Client: The target is a PadR N-terminal domain-containing transcription regulator from a Thermoproteota archaeon: MAPGRGPEMGRRWRWGARGAGLYGLYPTLVLLMISKGHTHGYEIKRRIEELTGSPLPEGLIYVTLRRLEASGLVVSTPVPGDPRGKRVYQLTPAGWQVLSARLAELRAMKGFIDAVLRFYEGGP

The starting nanobody is: QVQLQESGGGLVQAGGSLRLSCAASGRTFSIKVMGWFRKAPGKEREFVAAIRWSDGSTYYADSVKGRFAFSRDNAKNTVYLQMNSLKPEDTAVYYCVADDFFDVVSPNPEAYFYWGQGTQVTVSS

Consultant: All structures and effects discussed here come from computation, not experiment.

Client: Numbering the nanobody sequentially, what does p.Arg27Asn + p.Asn108Met + p.Phe113Asp do?

Consultant: Predicted affinity falls, and no reliable binding arrangement emerges. In the starting design, CDR1's Arg27 grazes target Ala20, while in CDR3, Asn108 rests on target Ala70 and Phe113 on target Arg18 and Arg67. Aspartate could pair with those arginines but gives up the ring's broad surface, a possible cost.

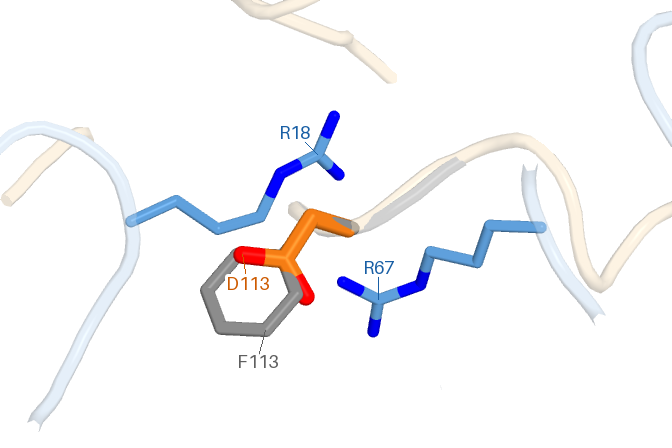
The p.Phe113Asp mutation overlaid on the earlier pose beside target Arg18 and Arg67, with the old side chain gray, the new one orange and target residues blue. Dashes in these pictures mark polar contacts in a single prediction; the text goes by what most predictions agree on, which may be fewer bonds.

Client: What about p.Ala111Gly + p.Tyr114Trp?

Consultant: This pair is predicted to impair binding, and its placement is uncertain. CDR3's Ala111 sits against target Ala70 and Ser71, and Tyr114 brushes target Arg18. Glycine removes a methyl group and may loosen the loop, while tryptophan adds bulk. Either could be responsible.

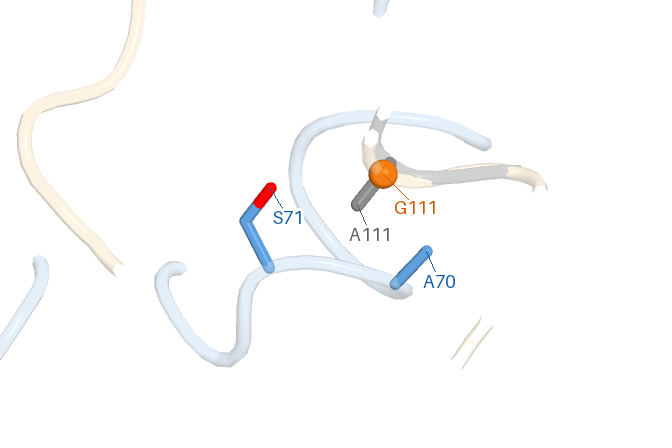
The p.Ala111Gly mutation overlaid on the earlier pose, with target Ala70 and Ser71.

Client: And p.Asp99Tyr + p.Asp100Thr?

Consultant: Predicted binding is reduced, with no dependable model of the complex. Both CDR3 aspartates form salt bridges with target Arg18. Neutral replacements cannot, which suggests that negative charge matters here.

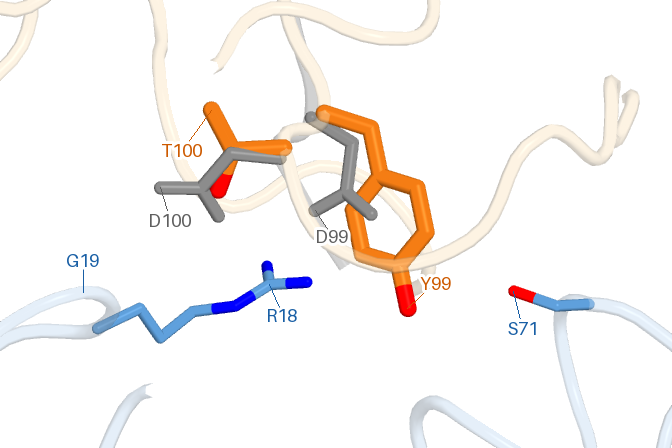
The p.Asp99Tyr + p.Asp100Thr pair overlaid on the earlier pose, near target Arg18, Gly19 and Ser71.

Client: How does p.Arg27Leu + p.Val104Asn + p.Phe113Trp fare?

Consultant: It is predicted to be roughly neutral, so the starting design remains the current lead. The nanobody docks differently, and Leu27 loses the arginine's faint contact. Position 104 trades contact with target Ser71 for a backbone hydrogen bond to target Arg67. Trp113 lies against target Tyr23, Tyr26, Pro27 and Leu60, greasy partners that suit its ring, yet there is no net gain.

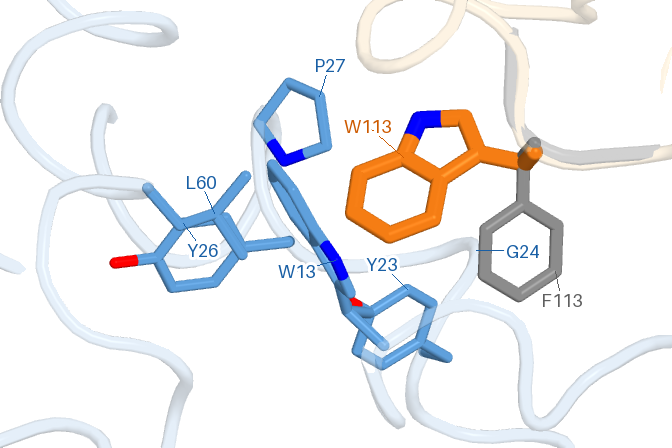
The p.Phe113Trp mutation, with the old binder overlaid on the new pose, near target Trp13, Tyr23, Gly24, Tyr26, Pro27 and Leu60.

Client: What does p.Lys32Thr do alone?

Consultant: Predicted binding is essentially unchanged, and the mutation is not kept. CDR1's Lys32 sits near the like-charged target Arg102, whereas threonine just reaches target Ala17. As the nanobody shifts, its Asp100 gains a salt bridge with target Arg67, but its Glu110 stops resting against target Arg66. These changes may cancel.

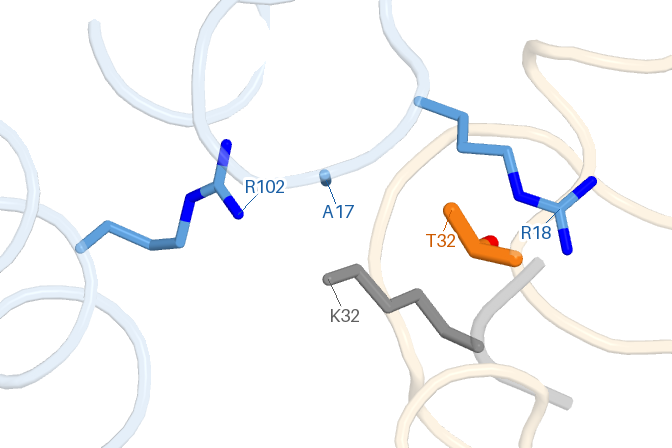
The p.Lys32Thr mutation with target Ala17, Arg18 and Arg102.

Client: And p.Glu110Asp?

Consultant: Predicted affinity rises, making this the current lead. CDR3's Glu110 lies against target Arg66 and forms a salt bridge with it, while the shorter aspartate only skims target Arg66, Arg67 and Ala70. The benefit probably comes from the accompanying repositioning: nanobody Asp100 pairs with target Arg67, and nanobody Phe101 gains contact with target Leu68.

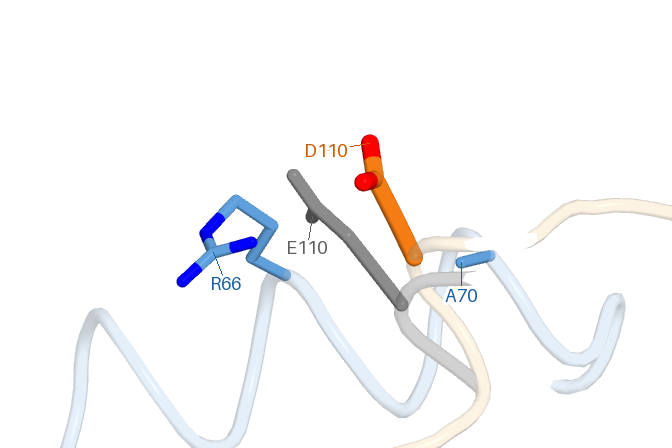
The p.Glu110Asp mutation with target Arg66 and Ala70.

Client: Building on that, what about p.Arg27Met + p.Phe102Lys + p.Asp110His?

Consultant: Predicted affinity is far lower, and the docking is unresolved. In the current lead, Arg27 has no stable contact, but CDR3's Phe102 occupies a largely hydrophobic patch of target Pro27, Leu31, Leu68, Leu73, Val98 and Arg102. Lysine would bring positive charge there, and histidine removes an acid near target Arg66 and Arg67. Both may contribute.

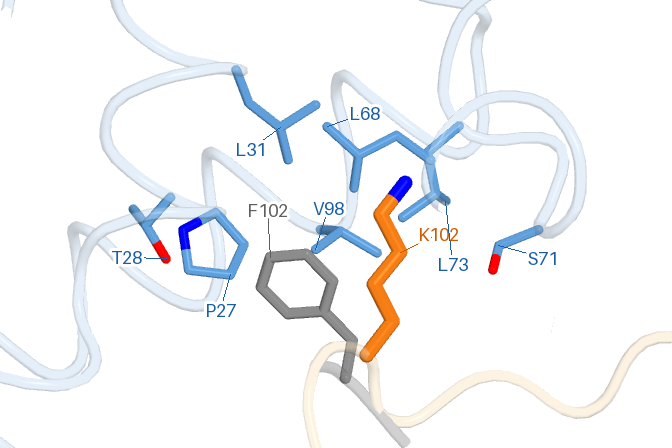
The p.Phe102Lys mutation overlaid on the earlier pose, among target Pro27, Thr28, Leu31, Leu68, Ser71, Leu73 and Val98.

Client: How about p.Phe29Tyr + p.Ser106Trp + p.Asp110Glu?

Consultant: These are predicted to be strongly deleterious, leaving no credible arrangement. CDR1's Phe29 has no lasting target contact, while CDR3's Ser106 hydrogen-bonds to the backbone of target Ala70. Tryptophan lacks that hydroxyl and may crowd the site. Glu110 also undoes the earlier beneficial mutation, so the blame cannot be assigned.

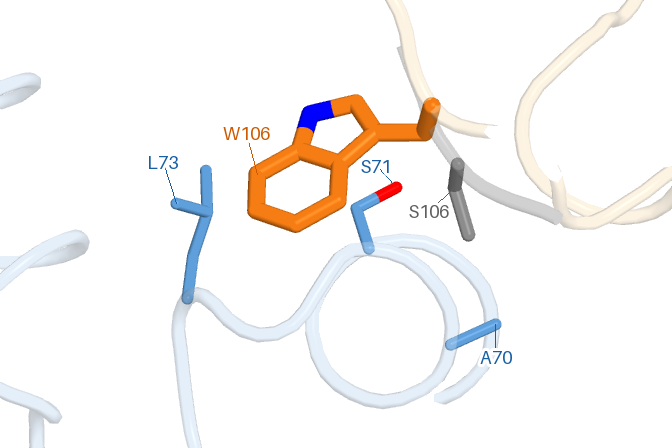
The p.Ser106Trp mutation with target Ala70, Ser71 and Leu73.

Client: And p.Phe29Ser + p.Phe101Thr + p.Asp110Glu?

Consultant: Predicted affinity is lower. Position 29 still makes no consistent contact. CDR3's Phe101 lies against target Pro27, Thr64, Arg67 and Leu68; threonine retains Pro27, hydrogen-bonds to Arg67 and makes a backbone hydrogen bond with target Arg102. Nanobody Glu110 leans on target Arg66, but in the shifted complex Asp100 loses its bridge to Arg67. The new bonds apparently do not cover the losses.

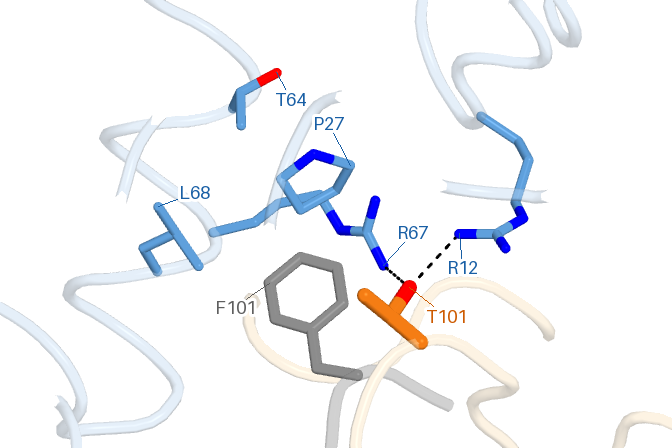
The p.Phe101Thr mutation with target Arg12, Pro27, Thr64, Arg67 and Leu68.

Client: What happens with p.Phe101Tyr + p.Phe102Ile + p.Ser106His?

Consultant: Predicted binding is greatly reduced, and the nanobody cannot be placed with confidence. Tyrosine adds a hydroxyl to a ring near target Pro27 and Leu68, isoleucine reshapes the residue in the hydrophobic patch, and histidine replaces the serine bonded to target Ala70. Their separate effects are unknown.

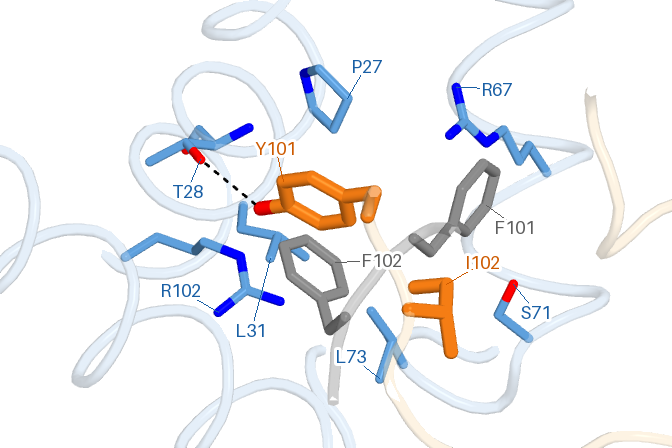
The p.Phe101Tyr + p.Phe102Ile mutations with target Pro27, Thr28, Leu31, Arg67, Ser71, Leu73 and Arg102.

Client: What about p.Lys32Arg + p.Phe102Ser?

Consultant: The pair is predicted to improve binding and joins Asp110 in the current lead. The complex shifts, and nanobody Ser102 only grazes target Ser71, Leu73 and Arg102, surrendering the phenylalanine's extensive contacts. Nanobody Arg32 still faces the like charge of target Arg102, but now lies against it and forms a salt bridge with target Glu105. Arginine's flat, charged tip suits both roles, though neither mutation can be credited alone.

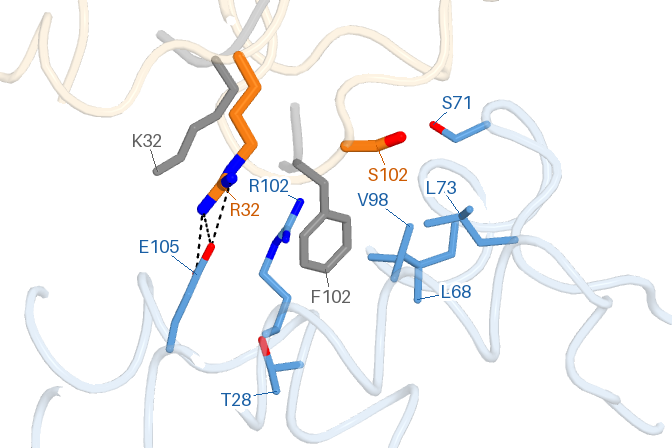
The p.Lys32Arg + p.Phe102Ser pair with target Thr28, Leu68, Ser71, Leu73, Val98, Arg102 and Glu105.

Client: And p.Val33Ile + p.Thr58Ile + p.Asn108Leu?

Consultant: Predicted affinity is higher, so all three are carried forward. Positions 33 in CDR1 and 58 in CDR2 have no persistent target contact before or after. Leu108 rests on target Ala70, as asparagine does. A nonpolar side chain may suit that methyl group better, but the contacts do not explain the gain.

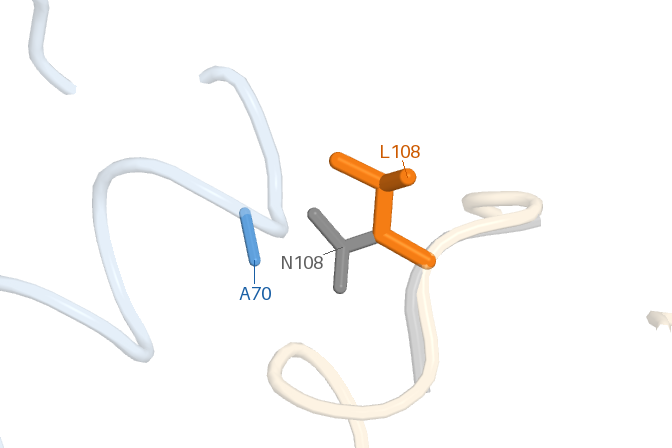
The p.Asn108Leu mutation beside target Ala70.

Client: How does p.Ser102Gln + p.Leu108Phe + p.Ala111Leu do?

Consultant: Predicted affinity falls sharply, with no trustworthy docking. All three side chains grow: Ser102 sits at the edge of target Ser71, Leu73 and Arg102, Leu108 against target Ala70, and Ala111 against target Ala70 and Ser71. Crowding along this helix is a plausible cause.

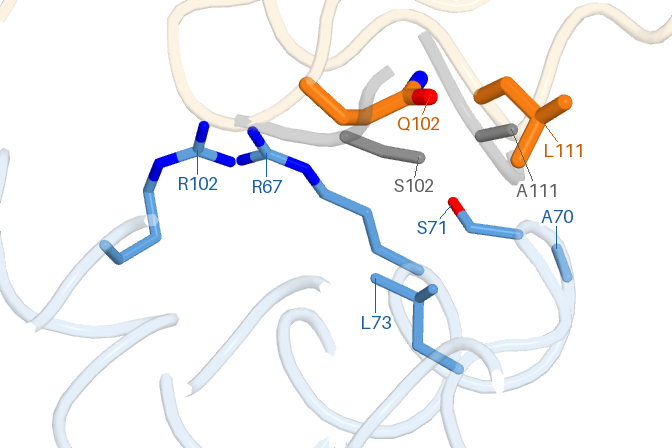
The p.Ser102Gln + p.Ala111Leu mutations with target Arg67, Ala70, Ser71, Leu73 and Arg102.

Client: What about p.Arg32His alone?

Consultant: It is predicted to be deleterious. Histidine keeps contact with target Arg102 and adds a hydrogen bond to it, but loses the salt bridge with target Glu105. That bridge seems to be worth more than relief from the like charge.

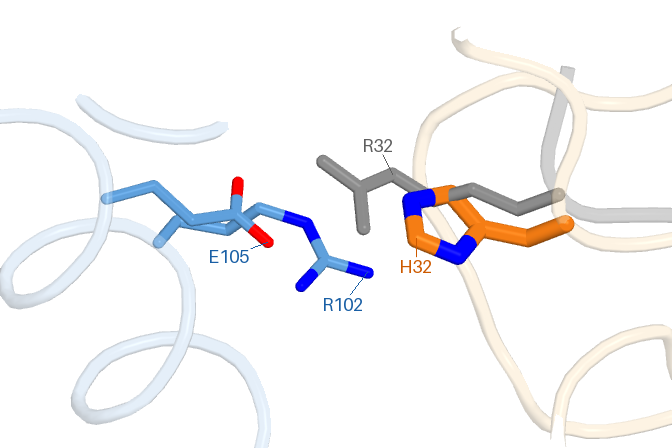
The p.Arg32His mutation with target Arg102 and Glu105.

Client: And p.Arg27Leu + p.Phe101Asp + p.Ser102Lys?

Consultant: Predicted binding is severely reduced, and no convincing complex emerges. In the current lead, Arg27 rests on target Ala20, and Phe101 covers target Pro27, Thr28, Leu31, Leu68, Leu73, Val98 and Arg102, much the patch once held by nanobody Phe102. Aspartate would put charge on that greasy surface, probably at a high cost, while lysine at 102 adds a positive charge near target Arg102.

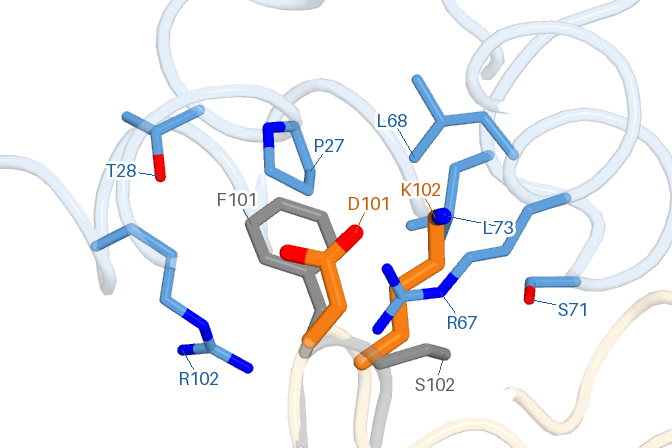
The p.Phe101Asp + p.Ser102Lys mutations overlaid on the earlier pose, with target Pro27, Thr28, Arg67, Leu68, Ser71, Leu73 and Arg102.

Client: Which design comes out best overall?

Consultant: The one carrying p.Lys32Arg + p.Val33Ile + p.Thr58Ile + p.Phe102Ser + p.Asn108Leu + p.Glu110Asp. Its predicted affinity is far higher than the starting design's, though confidence in the modelled interface is moderate. Its sequence is: QVQLQESGGGLVQAGGSLRLSCAASGRTFSIRIMGWFRKAPGKEREFVAAIRWSDGSIYYADSVKGRFAFSRDNAKNTVYLQMNSLKPEDTAVYYCVADDFSDVVSPLPDAYFYWGQGTQVTVSS

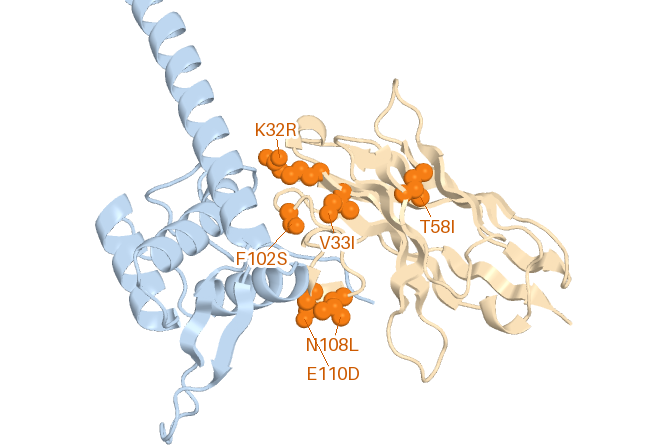
The whole final complex, with the target pale blue, the nanobody pale orange and side chains that differ from the start as orange spheres.

Client: What does this target want from a binder?

Consultant: The predictions favor an aromatic anchor on the target's hydrophobic patch around Pro27, Leu31, Leu68, Leu73 and Val98, here nanobody Phe101, with a small serine beside it at 102. They favor acids at nanobody 99 and 100, both now paired with target Arg67, the shorter acid at 110 beside target Arg66, and arginine at 32 reaching target Glu105.

Around target Ala70 and Ser71, the favored nanobody residues are Ser106 for its hydrogen bond, with Leu108 and Ala111 for nonpolar contact, while Phe113 lies against target Arg67 and Pro7. The predictions argue against charge on the hydrophobic patch, removing the paired acids, and added bulk at 106 or 111, though these warnings come from rounds with several mutations at once.